# Editing a minibinder against Helicobacter shikimate kinase

The target was shikimate kinase from Helicobacter: MVLIGFMGSGKSTLSMRLSLTLGIPLISTDKMIEEMMQRSIPEIFDGFGEEVFRLKESEVFTKLCSLQIPHIIDCGGGFGAYQDVKKLGEVVFLNFRLEEILARLDQDEYSKRPLLHQSDLKELFHKRSKLYMQKADCVLENDCEIDRFVWERALNAPLLP

The starting binder was: MLEELKKERDEQLAKYAVIFRKLIKIIKKSKDKKLNKKIKSQSDSAFDYLESFRKIIEELEKQ

Structure prediction before any mutation:
């Protein structure tokens, strides 16, 4: 299962809920990149630039294609938009409005996401939302739909392959 | 404080879903059609009840 959506849409929270509820291992693509480079996401952007970060996302994608067991994959915003994530499993898109995303972020989370500080944020949001929608197998647009998704997956989770 | 309540509610939703999954599995083995319908209806009601708590917490956040 692969979670995609714009940065700050709540992918990490939902990924953790699903991992704990279903007993399935959780992987964060952004955390993998931070471990590979031994730097935070902002430090990577400041020191190496976006182009290098996108190359690291491609390396992570290749590694994830080789996984032998099901995982919950929490995709960074760029990873979900630009990588062929349908090859990694069922794609779940958290499609919140930009205003809702910005209202949910505290200052610390806001500072951790360099692309949220861009002057053309609305344009980036719309461009990426189109890419996410093209890849989505399931779209969740509010907290009630998230709760129903968790509920139904917990009710119907297979015990065997 | 509201964030802690949200987290507690999210955990209860998952726990109830697991309980219903276990009950549904047991009841299917019994092949009791009445009990299958009852547990399905109770599952839907439990979800709605937990969802009502989320809505109340959301309203409190707007204050």
């Amino acid at each position: 299962m692969v979670l995609i959506g714009f940065m700050g849409s709540g992918k990490s929270t939902l990924s953790m809920r699903l991992s704990l509820t279903l007993g399935i291992p959780l992987i964060s693509t952004d955390k993998m990149i931070e471990e590979m480079m031994q730097r935070s996401i902002p430090e990577i952007f400041d020191g190496f630039g976006e182009e290098v970060f996108r190359l690291k996302e491609s390396e992570v994608f290749t590694k994830l294609c080789s996984l032998q067991i099901p995982h919950i994959i929490d995709c960074g915003g760029g990873f979900g938009a630009y990588q062929d994530v349908k090859k990694l499993g069922e794609v779940v898109f958290l499609n919140f409005r930009l205003e809702e995303i910005l209202a949910r972020l505290d200052q610390d989370e806001y500072s951790k996401r360099p692309l949220l500080h861009q002057s053309d944020l609305k344009e980036l949001f719309h461009k990426r939302s189109k890419l996410y929608m093209q890849k989505a197998d399931c779209v969740l647009e509010n907290d009630c739909e998230i709760d129903r998704f968790v509920w139904e997956r917990a009710l119907n989770a297979p015990l065997l392959p | 404080m509201l964030e802690e309540l949200k987290k507690e509610r999210d955990e209860q939703l998952a726990k109830y879903a697991v309980i219903f999954r276990k009950l549904i599995k047991i009841i299917k083995k019994s092949k009791d059609k009445k009990l299958n319908k009852k547990i399905k209806s109770q599952s839907d009601s439990a979800f709605d009840y937990l969802e009502s708590f989320r809505k109340i917490i959301e309203e409190l956040e707007k204050q």

All structures here were computed, and each reported effect rests on a model's assessment of the interface, not on measurement.

## Round 1: A14D/K25H

In the binder's first helix, A14 rested against target T21 and K25 against target L159. A14D/K25H probably improved binding, and the variant became the baseline. D14 formed a salt bridge with target R17, while H25 kept the contact with L159. Binder R21 also reached target A154, although binder L13 lost target V150. The new charge pair was a plausible source of the gain, but neither edit was tested alone.

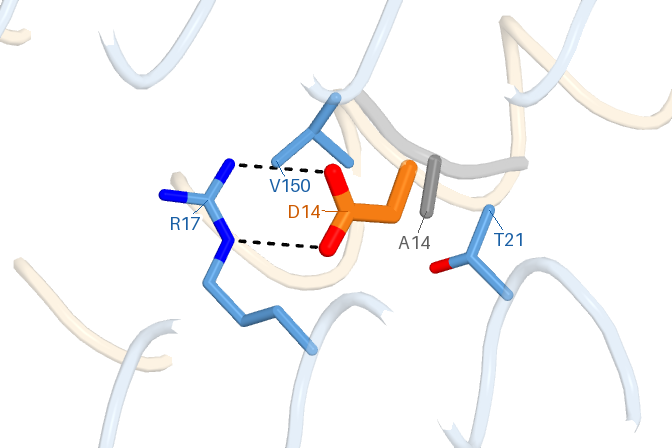
A14D near target R17, T21 and V150, with the old side chain gray, the new one orange and target residues blue. Throughout, dashed lines are the polar contacts of just the one model drawn; a bond that most other predictions lack is treated as absent in the text.

## Round 2: K22F/E58N

Binder K22, in the first helix, grazed target L159, and E58, in the second, lay near the like-charged target D143. Under K22F/E58N, the predicted interface became much weaker, and the baseline was kept. The variant could not be placed reliably on the target. The old contacts offered no explanation, since removing a repulsion would ordinarily be expected to help.

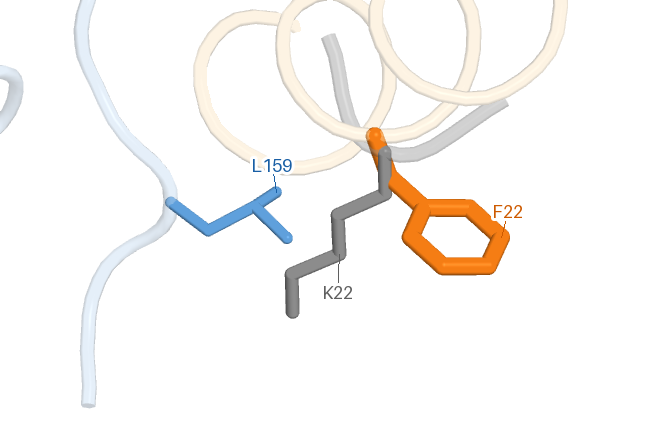
K22F beside target L159, with the variant laid onto the earlier design's pose.

## Round 3: L13H/Q42A

Binder L13 lay against target D147 and W151, whereas Q42, in the second helix, had no lasting partner. In the model, L13H/Q42A rendered the binder far less sticky, and both edits were dropped. The binder settled in a different pose, with H13 against target S19 and L20 and hydrogen-bonded to S19. A polar imidazole may have been a poor substitute for leucine beside the tryptophan ring.

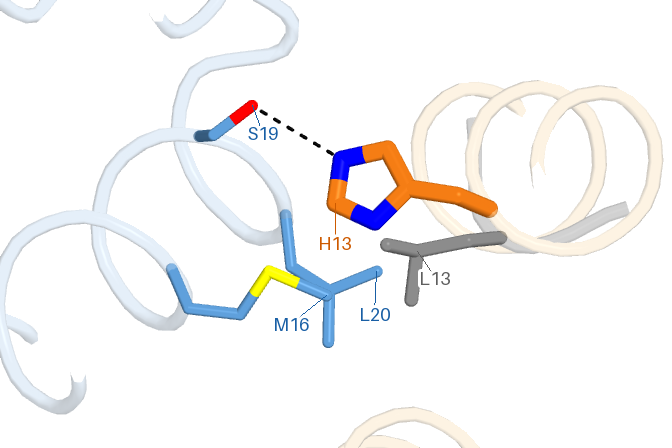
L13H with target M16, S19 and L20, the old binder laid onto the new pose.

## Round 4: D10I/E51S

Binder D10, in the first helix, made a salt bridge with target R17, and E51, in the second, leaned on target C144. Both acids were close to target D147. Predicted affinity after D10I/E51S stood far below that of the baseline, which was retained. I10 still touched R17, without the charge pairing, while S51 made no steady contact. Losing either the salt bridge or the contact with C144 could have outweighed the relief from repulsion.

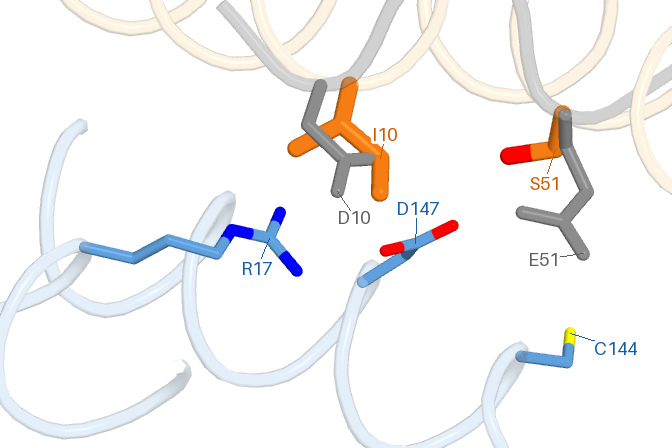
D10I and E51S with target R17, C144 and D147.

## Round 5: I39V/L50F

Neither I39 nor L50, both in the binder's second helix, touched the target consistently. With I39V/L50F, recognition of the target was predicted to improve, and this became the baseline. The new side chains also stayed clear of the target, but binder E51 now pressed against target D147 and binder R54 against target C144. The benefit was presumably indirect, perhaps a change in how the helix was seated.

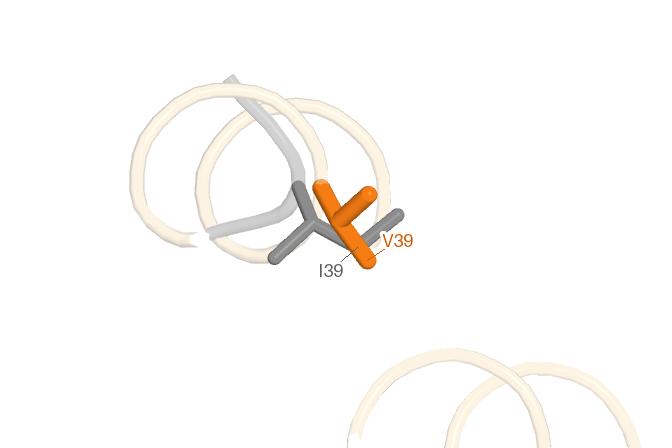
I39V, with no target residue close enough to be drawn.

## Round 6: S43A/R54F

In the binder's second helix, S43 brushed target W151 and L155, while R54 touched target D143 and C144 and formed a salt bridge with D147. The computed effect of S43A/R54F on affinity was strongly detrimental, so the baseline stayed. No dependable pose emerged. Phenylalanine could not supply arginine's positive charge to this acidic patch, a possible cause that was not separated from S43A.

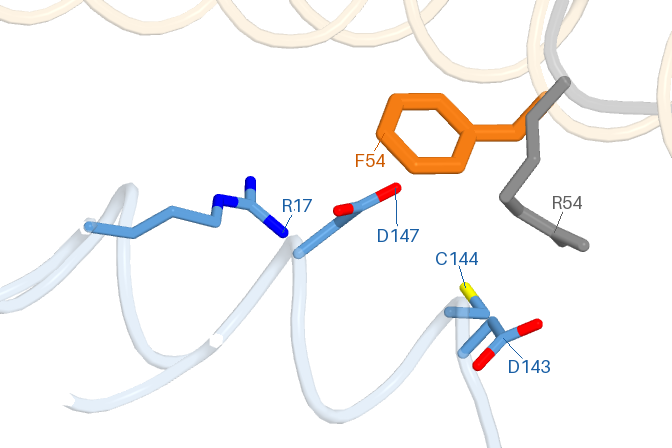
R54F with target R17, D143, C144 and D147, the variant laid onto the earlier design's pose.

## Round 7: D10P/E51Y

Binder D10 still paired with target R17, and E51 lay against target C144 and D147. D10P/E51Y probably impaired binding severely and was discarded. P10 hardly reached R17, and Y51 kept only C144, which binder R54 lost. Proline lacks the backbone amide hydrogen that a helix needs, so it may have distorted the first helix as well as removing the salt bridge.

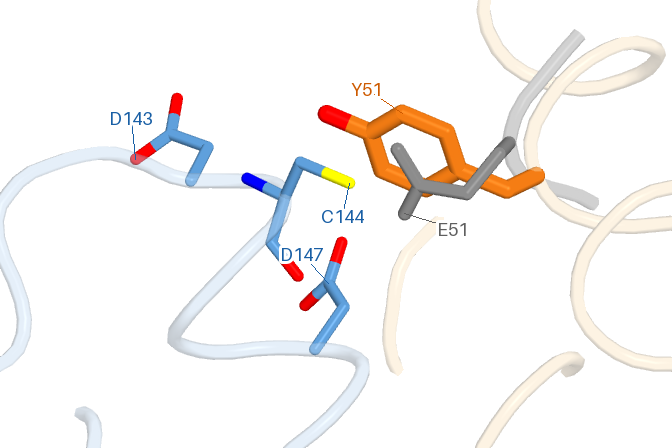
E51Y with target D143, C144 and D147.

## Round 8: L13M/E51K

Binder L13 bridged target D147 and W151, and E51 touched target C144 and D147. Under L13M/E51K, the modelled interface became weaker, leaving the baseline in place. M13 preserved both of leucine's contacts, but K51 lost those of glutamate and approached the positively charged target R148. With an acid and a base adjacent on the target, reversing the charge apparently exchanged one repulsion for another.

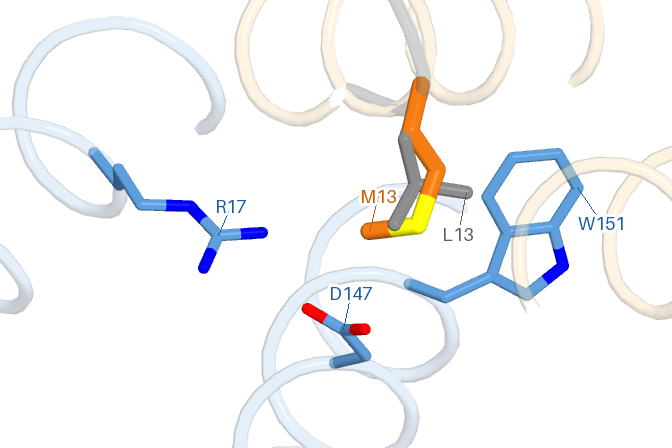
L13M with target R17, D147 and W151.

## Round 9: R9Y/A17G

In the first helix, binder R9 formed a salt bridge with target D147 while lying near target R17, and binder A17 sat against target W151. R9Y/A17G rendered the binder much less sticky in the prediction and was not kept. The pose changed, leaving Y9 in glancing contact with target M16 and G17 with target S19, L20 and G23. The lost charge pair, the missing methyl group and glycine's flexibility could each have loosened the original fit.

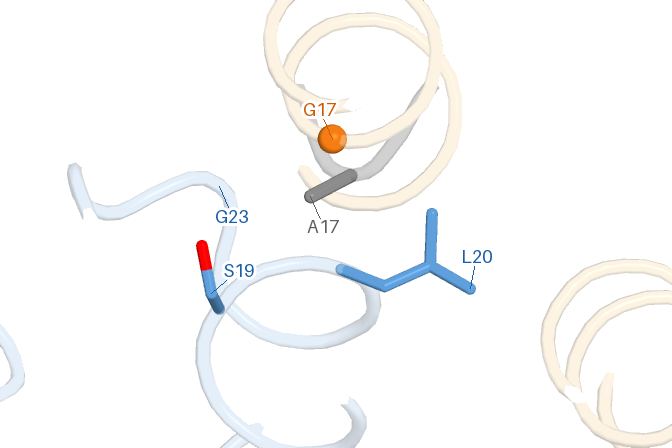
A17G with target S19, L20 and G23, the old binder laid onto the new pose.

## Round 10: D10R/R54E

Binder D10 and R54 formed salt bridges with target R17 and D147, respectively. Computed affinity after D10R/R54E fell below that of the baseline, and the edits were set aside. R10 now lay against target R17, and E54 near target D143. Each attraction had given way to a meeting of like charges, the likely reason for the decline.

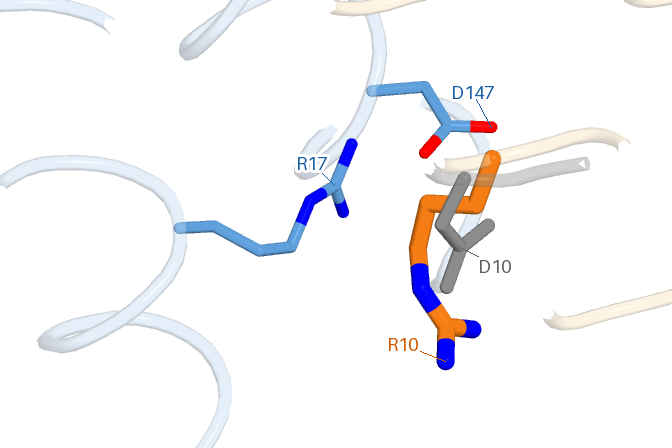
D10R with target R17 and D147.

## Round 11: D10I/Y16T

Binder D10 paired with target R17 but sat near target D147, and Y16, also in the first helix, rested on target W151. With D10I/Y16T, recognition was expected to improve, and the variant became the baseline. I10 lay along R17 and T16 still touched W151. Binder D14 gained contact with target T21 and binder A46 with W151, while binder E51 and R54 eased away from D147 and C144, respectively.

Isoleucine may have suited the hydrocarbon stem of R17 while removing an acid near D147, with D14 still supplying a countercharge. The shared D10I edit also made E51S the likelier culprit in round 4, although the baselines differed.

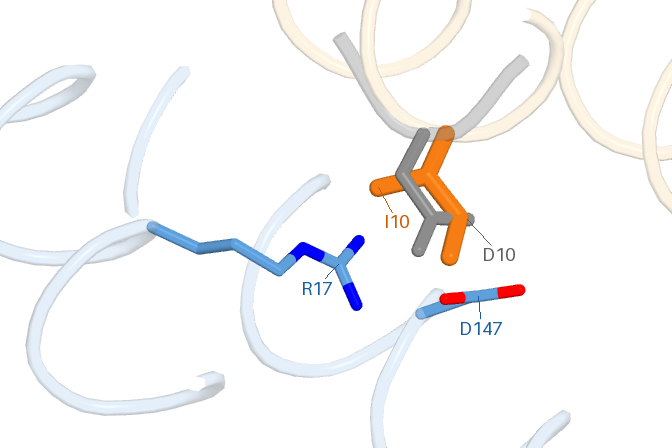
D10I with target R17 and D147.

## Round 12: L13I/R21E

Binder L13 touched target D147 and W151. Binder R21, further along the first helix, hydrogen-bonded to the backbone of target T21 and A154 and lay across A154, L155 and A157. The predicted effect of L13I/R21E on affinity was severely detrimental, and the baseline held. The model found no trustworthy placement. Glutamate cannot donate hydrogen bonds to backbone carbonyls as arginine can, and isoleucine's branching close to the backbone may also have fitted poorly.

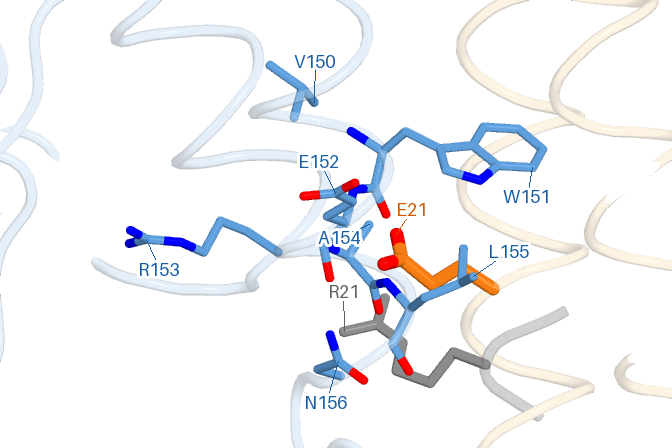
R21E with target residues V150 through N156, the variant laid onto the earlier design's pose.

## Round 13: I24V/R54L

Binder I24, in the first helix, met target L155, while R54 now only skimmed target D143, C144 and D147. I24V/R54L probably impaired binding and was not carried forward. V24 no longer held L155, and L54 remained in faint contact with the aspartates. Valine may have been too short, and leucine offered the acidic patch no countercharge.

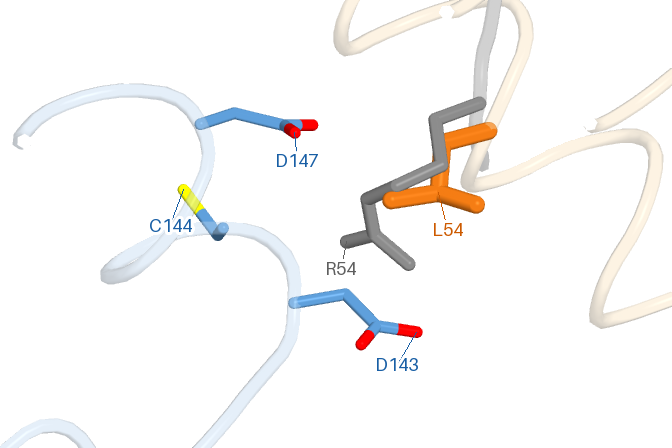
R54L with target D143, C144 and D147.

## Round 14: L13H/K22F

Binder L13 lay against target D147 and W151, and K22 just reached target L159. Under L13H/K22F, the computed interface became far weaker, so the baseline was unchanged. The pose shifted, carrying H13 to target S19 and L20 and leaving F22 without a partner. The resemblance to round 3 pointed toward the histidine as the cause.

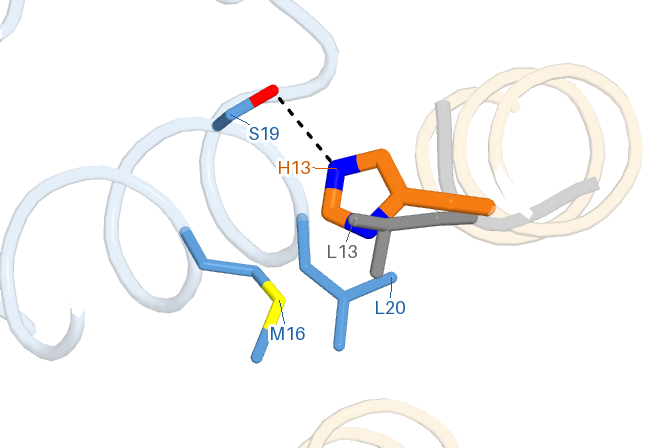
L13H with target M16, S19 and L20, the old binder laid onto the new pose.

## Round 15: K22F/S52D

Binder K22 grazed target L159, and S52, in the second helix, had no regular contact. In the model, K22F/S52D rendered the binder neither appreciably more nor less sticky, and the baseline was kept. F22 settled against L159 and D52 stayed off the target, while binder D14 and R21 traded some contacts for others. Phenylalanine thus seemed tolerable at this edge, casting more suspicion on its partner edits in rounds 2 and 14.

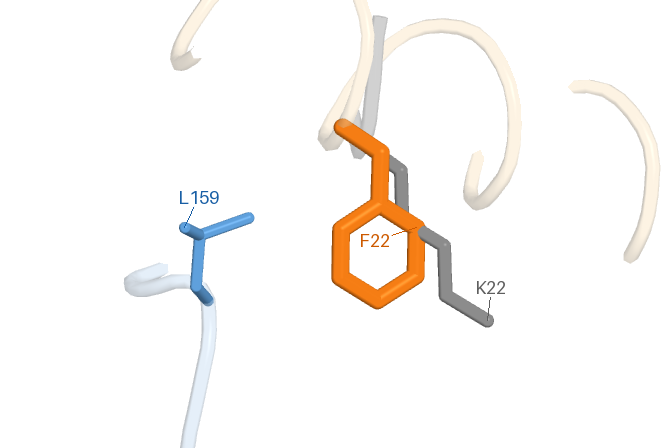
K22F beside target L159.

## Round 16: L5I/K62R

Binder L5 and K62, near opposite ends of the chain, made no sustained contact with the target. Predicted affinity after L5I/K62R stood about level with that of the baseline, which remained. Neither replacement reached the target, and binder D14 slipped off target T21. Conservative edits outside the interface presumably had little to alter.

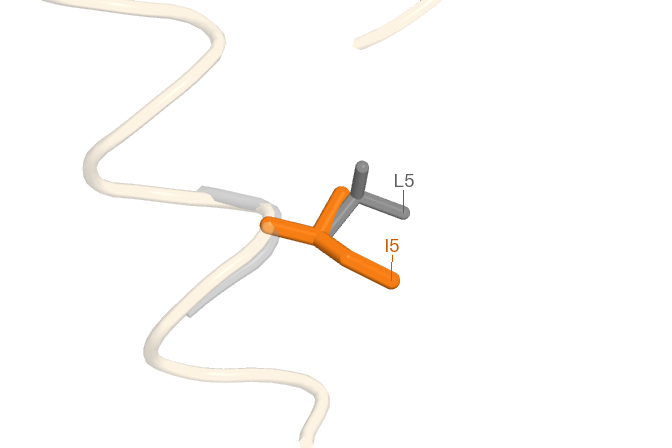
L5I, with no target residue near enough to be drawn.

## Round 17: R9H/L13H

Binder R9 formed a salt bridge with target D147, and L13 touched both D147 and W151. With R9H/L13H, recognition was predicted to deteriorate, and the edits were dropped. H9 lost hold of the target. This time H13 kept leucine's partners and hydrogen-bonded to the backbone of D147, while binder S43 and F50 gained contacts with W151. Histidine could therefore occupy the site, but the additions apparently did not repay the loss of the salt bridge and the nonpolar leucine.

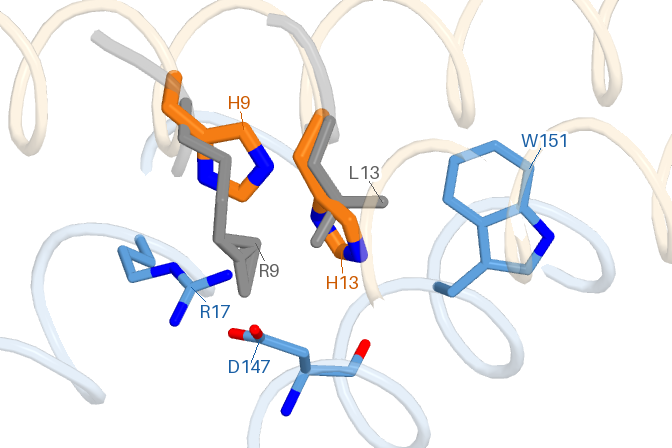
L13H and R9H with target R17, D147 and W151.

## Round 18: D14Q/F47V

Binder D14 paired with target R17 and touched target T21, while F47, in the second helix, spanned target D147, R148 and W151. The expected effect of D14Q/F47V on affinity was strongly detrimental, and the baseline stood. The variant could not be positioned with confidence. Glutamine lacked the charge for a salt bridge and valine the breadth of an aromatic ring, so either could have been responsible.

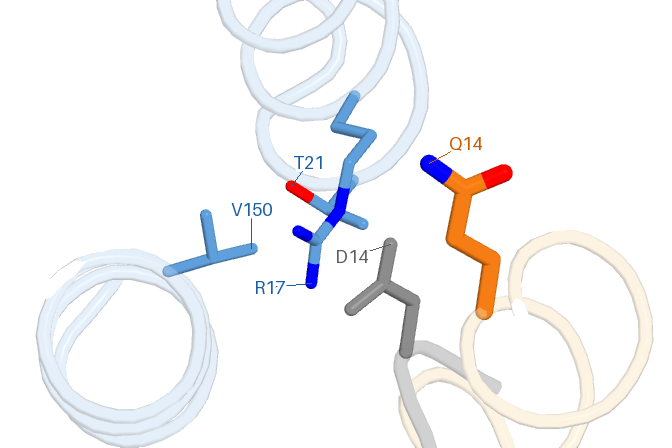
D14Q with target R17, T21 and V150, the variant laid onto the earlier design's pose.

## The final design

The best design was the baseline from round 11, carrying D10I/A14D/Y16T/K25H/I39V/L50F. Its interface was modelled with confidence, and its predicted binding was far better than that of the starting binder.

Its sequence was: MLEELKKERIEQLDKTAVIFRKLIHIIKKSKDKKLNKKVKSQSDSAFDYFESFRKIIEELEKQ

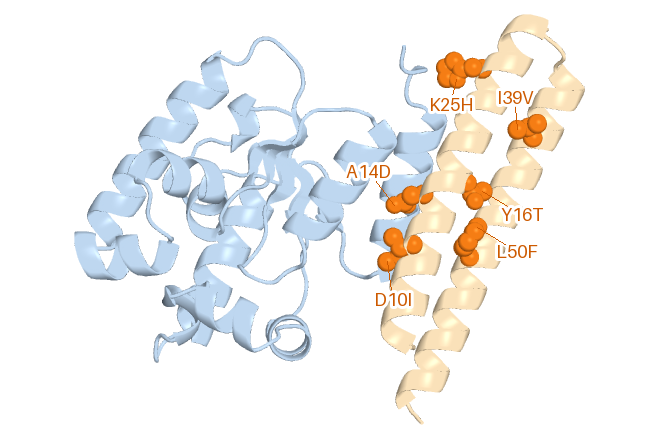
The final complex, with the target pale blue, the binder pale orange and side chains that differ from the start as orange spheres.

## What the target wants from a binder

The predictions favored a largely nonpolar surround for target W151, formed by binder L13, T16, A17, F20, A46 and F47. Leucine at 13, alanine at 17 and phenylalanine at 47 appeared worth preserving, whereas position 16 accepted a small side chain. Nearby, the best design used R21 to hydrogen-bond to the target's backbone, I24 to reach target L155 and H25 to meet target L159.

Around this core, the predictions favored complementary charges: binder R9 for target D147, and binder D14 for target R17, with nonpolar I10 alongside. Binder E51, against target C144, and R54, near the target's aspartates, were also best left alone, since every variant that replaced either fared worse. V39 and F50 seemed to help indirectly, singly or together.

The results argued against proline or glycine within the first helix, histidine at 13, charge reversals at the interface, and shorter side chains at 24 or 47. Because edits always came in pairs, each preference for a single position remained an inference.